Interviewer: The target is a thioesterase from an Acidobacteriota bacterium, with this sequence: MAKDVPIGTRAEVTHAVEHRHTLAALSPDLPAVLATPWMIGWMEYACYQAQQPFCEDGETTVGTAIHVDHRAPTTVGQKVIAEAVLERVDGRFFIYRVSARNEQQPIGSGTVHRAVVNVRRFMEKTKASGDRVIG

The starting design is a 74-residue minibinder: DSEEELEKIVEMLVDMAKDFLGLEGEDVEVEVEVNKKDGYAIITITITDDNGKEYTVIFMVDGNGFPLILLIIN

The predicted pose of the binder on its target:
């Protein structure tokens, strides 16, 4: 069962944008600005960090939904701060409001949903019984 | 082609996992397992540092390629 996690529980993470984080690293024809998957990953990690102190032994959270907009570019060398704030709890589901900003302006926002799961049961579901994982 | 696209996504996710674990730039061993499903894939990344400590990060990637962090084990 999910622990009582206070509304407003929060965390943030900070990363400097490097070339490997940019669209150009994925496709050389694209500009060297922060790729959306990296912004989302940092937002999700902030959710994970916020939730960890409240997880019981044998339990953790897993992501279940992502609804975010990426509205402004960030070039290499700029810092990005991603923040997650717990907005609502619905049983074992936790809805985080997420935002990111660079040194100039907000760059994205939305929601990320996390669910409490049992680690052992989750790991058993992700493994094939005696079979290769990659075909 | 689709194998090249998968390799680029996996490479990105490995880099992302290293960043989350504070292992960027470290000399580590990485094992990747991909479990394909209808409409998504589960990508399990196991990282072993030079002291033998293992870390696990699991992603789900849907048809749009956006990663969802499922699980981190230190």

Where do they meet?

Designer: The binder's first helix lies against the target's W38 and nearby helical residues. Its fourth strand runs along the target's strand around G63, reaching E44, Y48 and F122. All structures here are models, and every binding outcome is predicted from them, not measured. Each design is compared with the parent, the best so far.

Interviewer: The first design makes binder edits F66W and L70F. F66 touches the target's T36, P37 and I40, and L70 its F122. What happens?

Designer: The prediction is essentially unchanged, so the parent stays. F70 adds the target's V62, but W66 loses P37, and binder L71 and I72 also shed contacts. These changes may offset each other.

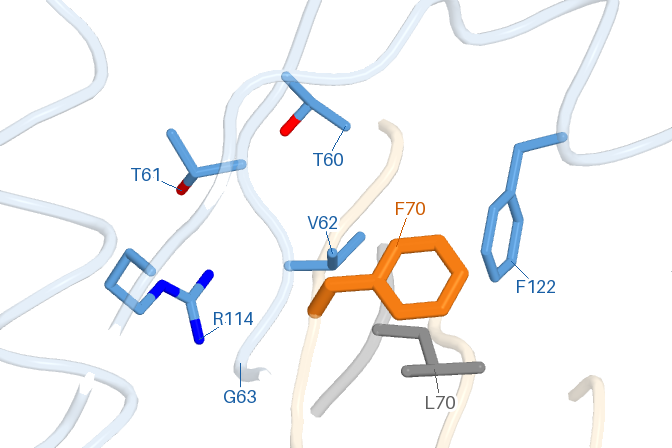
Binder edit L70F near target T60, V62, G63 and F122, with the old side chain gray, the new one orange and target residues blue. These views use one predicted model apiece and draw its polar contacts as dashes; the text follows the consensus of the predictions, so the two can differ.

Interviewer: What about M12A with D15G? In the binder's helix, M12 rests on the target's L26, P37 and W38, and D15 on W38.

Designer: A large predicted loss, with no reliable placement of the binder. Both edits strip side-chain atoms from around the target's W38, and glycine may also loosen the helix.

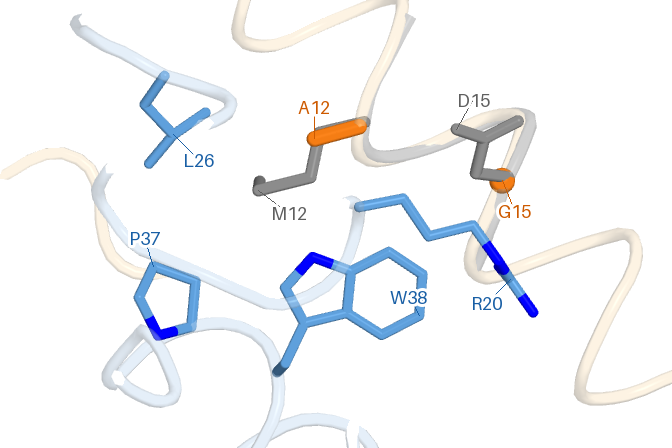
Binder edits M12A and D15G near target R20, L26, P37 and W38.

Interviewer: And F20H? Binder F20 lies against the target's G41 and Y45, with a backbone hydrogen bond to Y45.

Designer: It underperforms in silico. H20 keeps both interactions with Y45 but loses G41. Glycine leaves a shallow hollow on a helix, which the larger, nonpolar phenyl ring probably covers better.

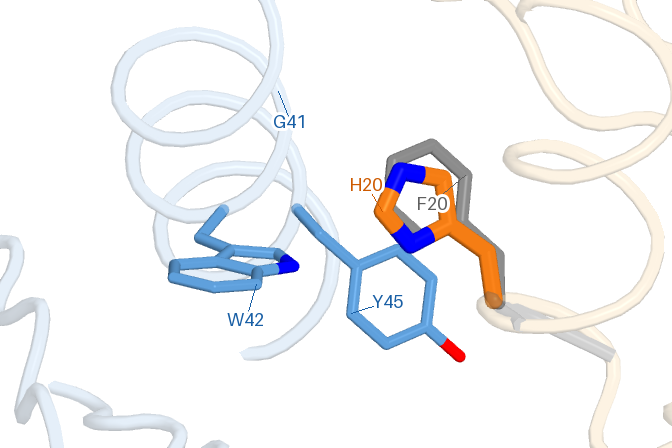
Binder edit F20H near target G41, W42 and Y45.

Interviewer: Next come I69L and L71M on the fourth strand. I69 touches the target's E44 and bonds through its backbone to E44, R114 and G63. L71 meets the target's T60, F122 and M123.

Designer: This comes out ahead in the prediction and becomes the parent. L69 keeps the same contacts, while M71 trades the target's M123 for V62. Binder L70 gains a backbone hydrogen bond with the target's G63, though I72 loses one to Y48. The strands may pair better, but neither edit can take sole credit.

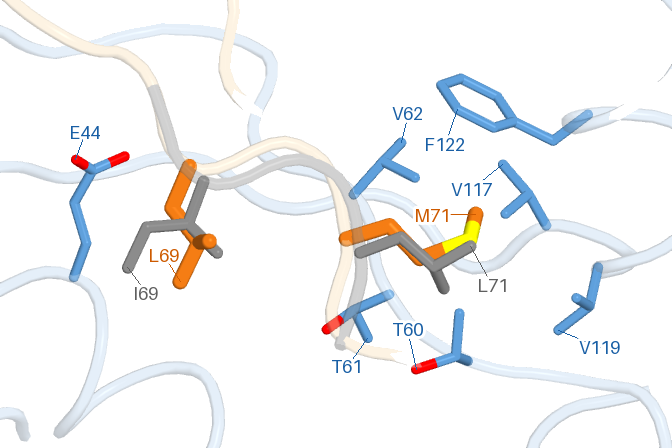
Binder edits I69L and L71M near target E44, T60, V62 and F122.

Interviewer: How about D19E? Binder D19 forms a salt bridge with the target's R20.

Designer: That brings a predicted gain and is carried forward. E19 keeps the bridge, hydrogen-bonds to the target's H15, H21 and W42, and leans on H15 and W38. The extra methylene likely lets the carboxylate reach this cluster of donors.

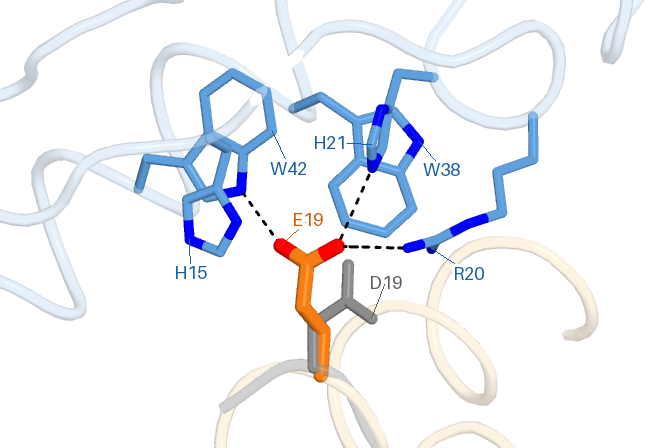
Binder edit D19E near target H15, R20, H21, W38 and W42.

Interviewer: Now M16K, E31D and L68H. M16 touches the target's W38, E31 has no lasting contact, and L68 sits on the target's G63, T64 and I66.

Designer: The design falls far behind in the prediction, and the model finds no convincing complex. Two hydrophobic contact residues turn charged or polar, a plausible cause, though their effects can't be separated.

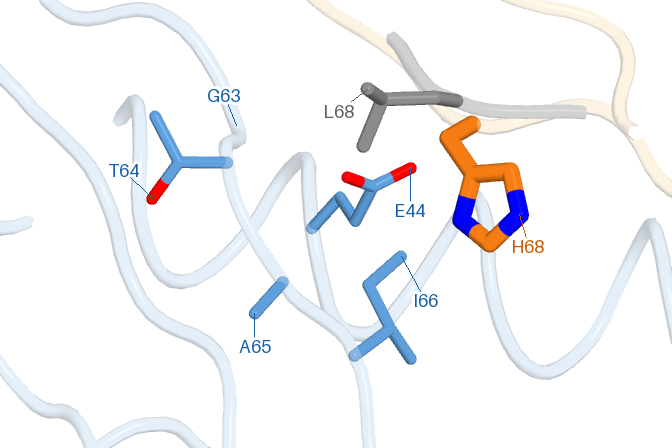
Binder edit L68H near target G63, T64, A65 and I66.

Interviewer: What of E19D with E33W? E19 has that polar network around the target's R20, while E33, on the first strand, makes no consistent contact.

Designer: It underperforms badly in silico. D19 keeps the target's R20, H21 and W38 but loses H15 and W42. W33 meets the target's G130, D131 and R132. We know aspartate is the less favored residue at 19, but this drop is large, so the tryptophan may add a cost despite its contacts.

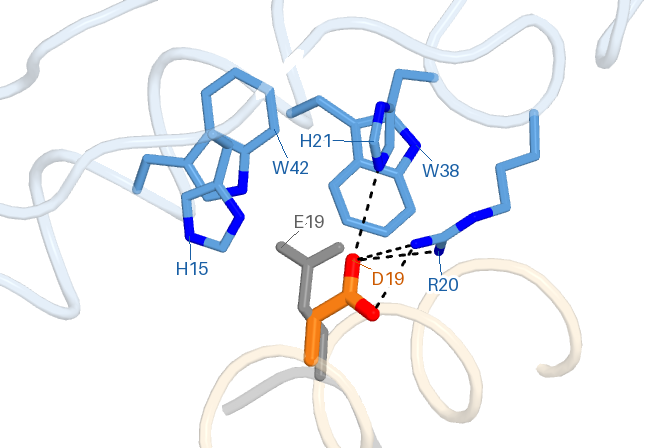
Binder edit E19D near target H15, R20, H21, W38 and W42.

Interviewer: And L69F? L69 lies on the target's E44, its backbone bonding to E44, R114 and G63.

Designer: The prediction is level, and leucine stays. F69 also reaches the target's Y45 and Y48, and rests against R114 but loses the hydrogen bond to it. There seems to be room for a ring, without net benefit.

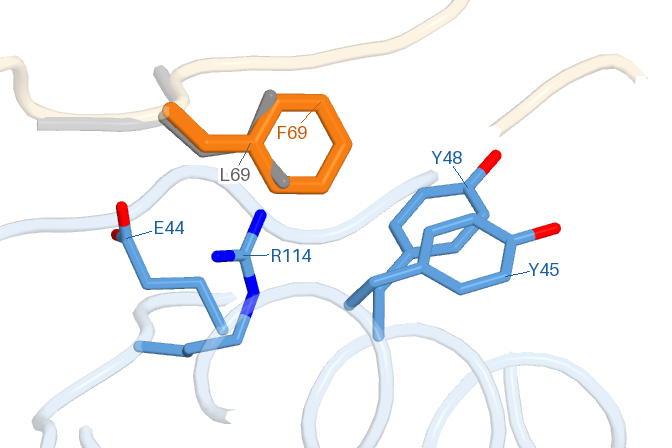
Binder edit L69F near target E44, Y45, Y48 and R114.

Interviewer: What about L69Y, replacing that same leucine beside the target's E44?

Designer: Here the predicted loss is large. Y69 turns toward the target's G63 and T64, hydrogen-bonding to the T64 backbone. Binder L68 loses both those residues, and L70 loses its backbone bond with G63. Since phenylalanine is tolerated, the hydroxyl probably favors an arrangement that disturbs strand pairing.

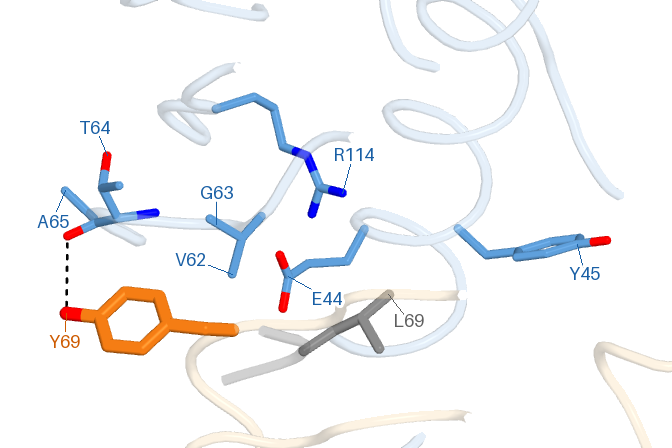
Binder edit L69Y near target E44, G63, T64 and R114.

Interviewer: Then E31D alone, at a binder position with no regular target contact?

Designer: It ties in silico and isn't kept. D31 has no regular contact either. That points to M16K, L68H or both as the trouble in the earlier triple edit.

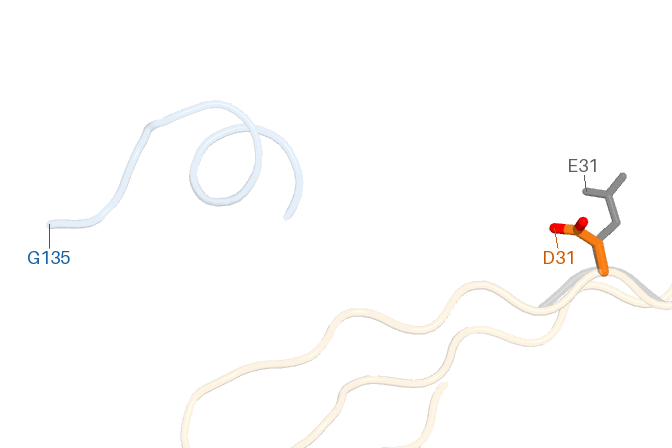
Binder edit E31D near target G135.

Interviewer: Take M12T. The binder's methionine spans the target's L26, P37 and W38.

Designer: It comes out far behind in the prediction. T12 retains only W38. Threonine is probably too short to cover this hydrophobic patch, which also fits the design containing alanine here.

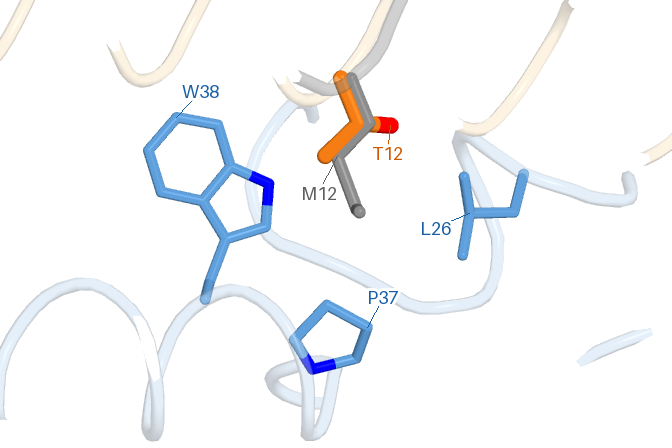
Binder edit M12T near target L26, P37 and W38.

Interviewer: And K8W, a helical turn away? K8 only grazes the target's L26.

Designer: That gives a predicted loss. W8 still just brushes L26, and binder M12 loses its contact there, although the fourth strand gains some elsewhere. The bulky ring may nudge methionine aside without replacing it.

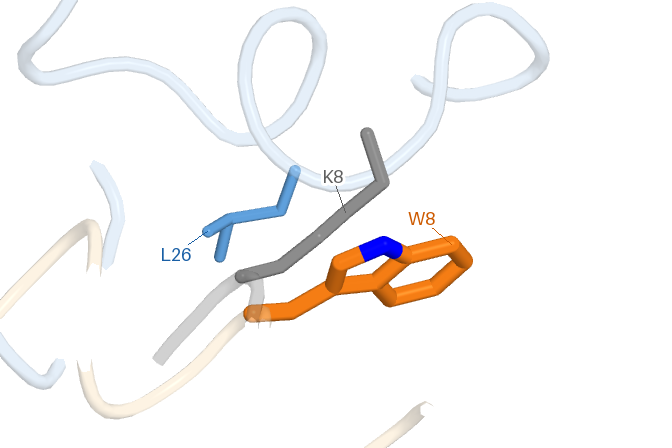
Binder edit K8W near target L26.

Interviewer: Next are L68I and I72A. L68 covers the target's G63, T64 and I66, and I72 its Y45 and Y48.

Designer: The pair underperforms heavily in silico. I68 loses T64, and A72 loses Y45, though its backbone bonds to Y48. Neighbors pick up contacts, but binder L70 loses a backbone bond to the target's R114. Earlier branching at 68 or lost bulk at 72 could each be responsible.

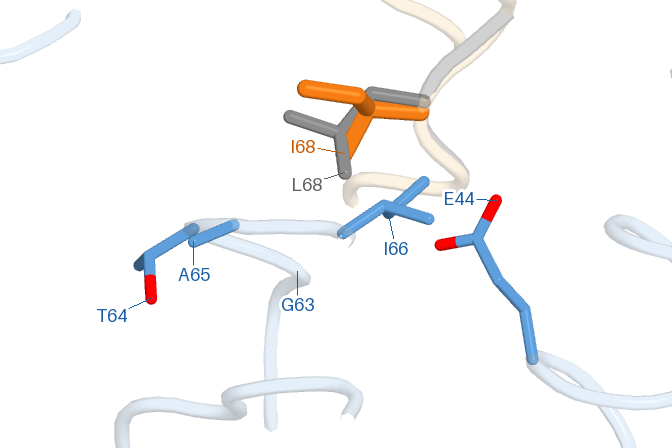
Binder edit L68I near target G63, T64, A65 and I66.

Interviewer: How do N35Y, K37F and L68M fare? On the first strand, N35 skims the target's D131 and K37 forms a salt bridge with it. L68 again touches the target's G63, T64 and I66.

Designer: They outperform the parent in silico and replace it. Y35 lies on the target's G130 and R132, F37 on S129 and G130, and M68 adds A65. Binder N74 gains a hydrogen bond to the target's Y48, while L69 loses its bond with G63. Broader packing may outweigh the lost salt bridge, but the credit belongs to the set.

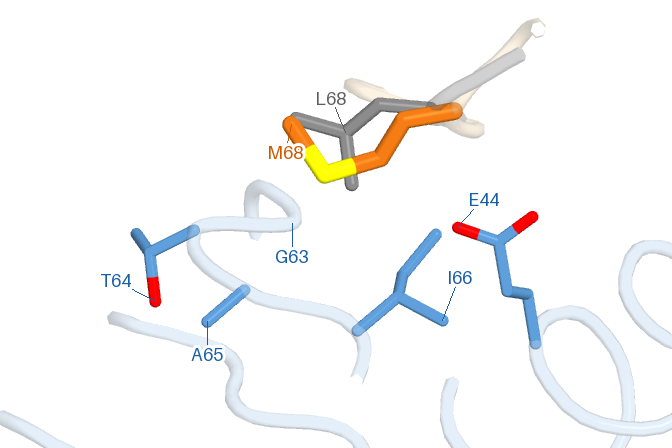
Binder edit L68M near target G63, T64, A65 and I66.

Interviewer: What about V34A, T44I and D50K? V34 touches the target's V133 and I134 and pairs with their backbone. Binder T44 and D50 have no stable contacts.

Designer: No real predicted change, so the parent stands. A34 keeps the backbone pairing but loses packing against V133, I44 reaches the target's M123, and K50 stays uninvolved. The pairing may matter more than side-chain size at 34.

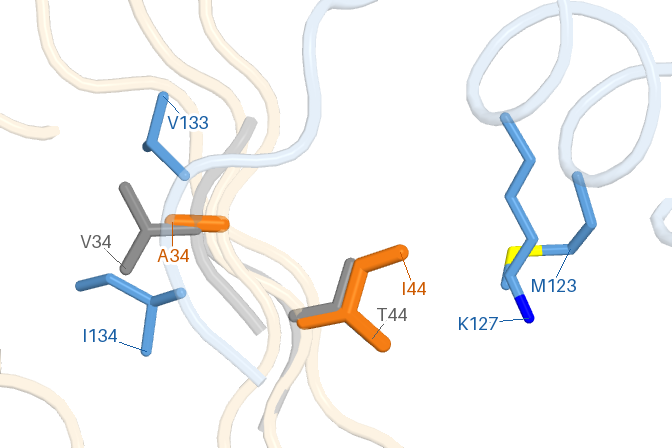
Binder edits V34A and T44I near target M123, K127, V133 and I134.

Interviewer: Now F20L, I42L and P67K. F20 sits on the target's G41 and Y45, I42 on its T126, and P67 on its P37.

Designer: The result is a large predicted loss. L20 loses G41, as histidine did, while L42 keeps T126. K67 leaves P37 for the target's G63, T64 and I66, and binder M68 loses G63 and T64. Lysine may displace its neighbor, but the edit at 20 is suspect too.

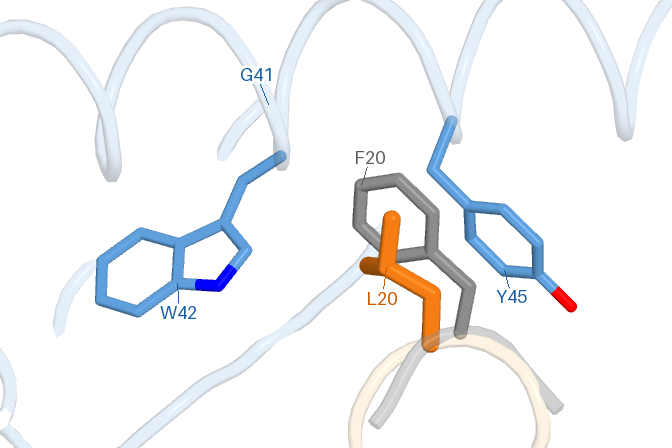
Binder edit F20L near target G41, W42 and Y45.

Interviewer: And T56I? T56, on the binder's third strand, has no persistent target contact.

Designer: It comes out even in the prediction and is set aside. I56 also stays clear of the target, so its added hydrophobicity presumably has no partner there.

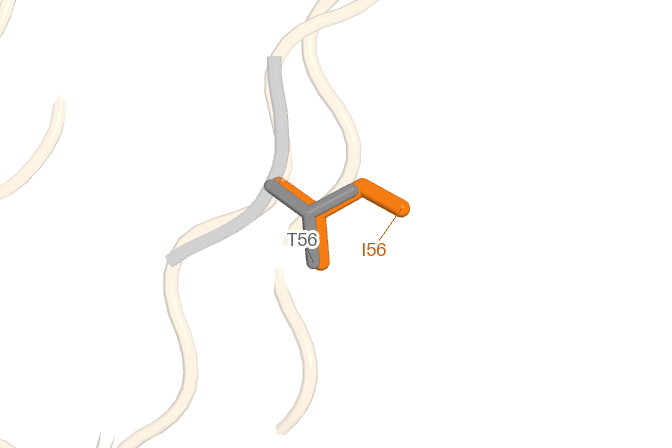
Binder edit T56I, with no target residue close enough to draw.

Interviewer: What about T44I with G63K? Neither binder residue holds a target contact.

Designer: The predicted result is about the same, and the parent remains. I44 again meets the target's M123, while K63 gains no contact. As before, binder F37 picks up the target's T126 and N74 loses its bond to Y48, perhaps an even trade.

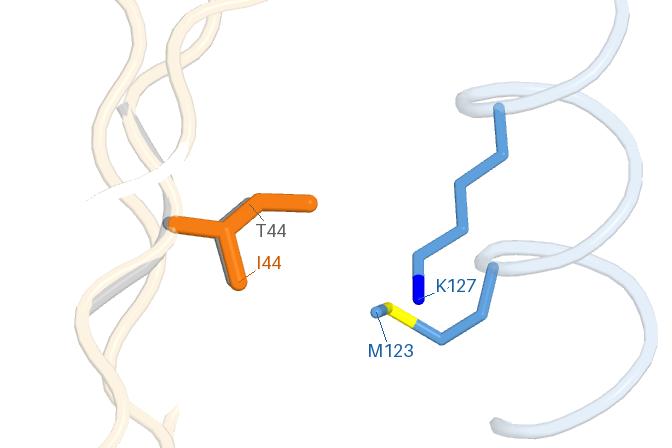
Binder edit T44I near target M123 and K127.

Interviewer: Which design is best overall?

Designer: The one carrying D19E, N35Y, K37F, L68M, I69L and L71M. It comes out far ahead of the start in the prediction, with a confidently modeled interface: DSEEELEKIVEMLVDMAKEFLGLEGEDVEVEVEVYKFDGYAIITITITDDNGKEYTVIFMVDGNGFPMLLMIIN

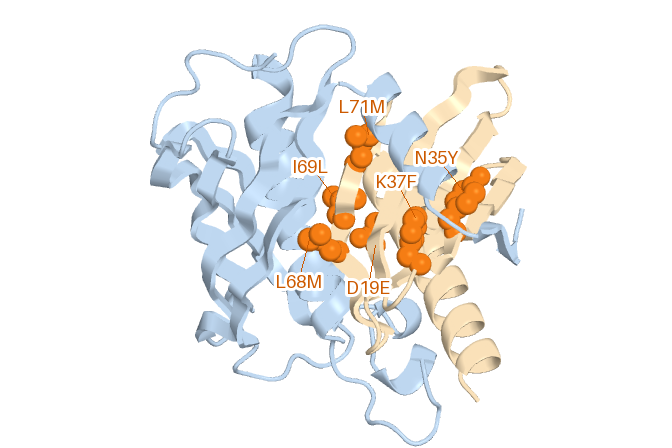
The final complex, with the target pale blue, the binder pale orange and side chains that differ from the start as orange spheres.

Interviewer: So what does this target want from a binder?

Designer: On the binder's helix, the predictions favor a long hydrophobic residue at 12 over the target's L26, P37 and W38, glutamate at 19 for its histidines, R20 and W42, and phenylalanine at 20 over its G41 and Y45.

On the fourth strand, they favor backbone pairing with the target's G63, with methionine at binder positions 68 and 71, leucine or phenylalanine at 69, and isoleucine at 72. On the first strand, they favor backbone pairing at 34 and aromatics at 35 and 37. Apart from position 69, these strand preferences rest on combined edits.

The predictions argue against shortening binder residues 12 or 19, histidine at 20, tryptophan at 8 and tyrosine at 69. Less certainly, they discourage charged or polar replacements at 16, 67 and 68. Extra contacts alone promise little, especially when they disturb a neighbor's.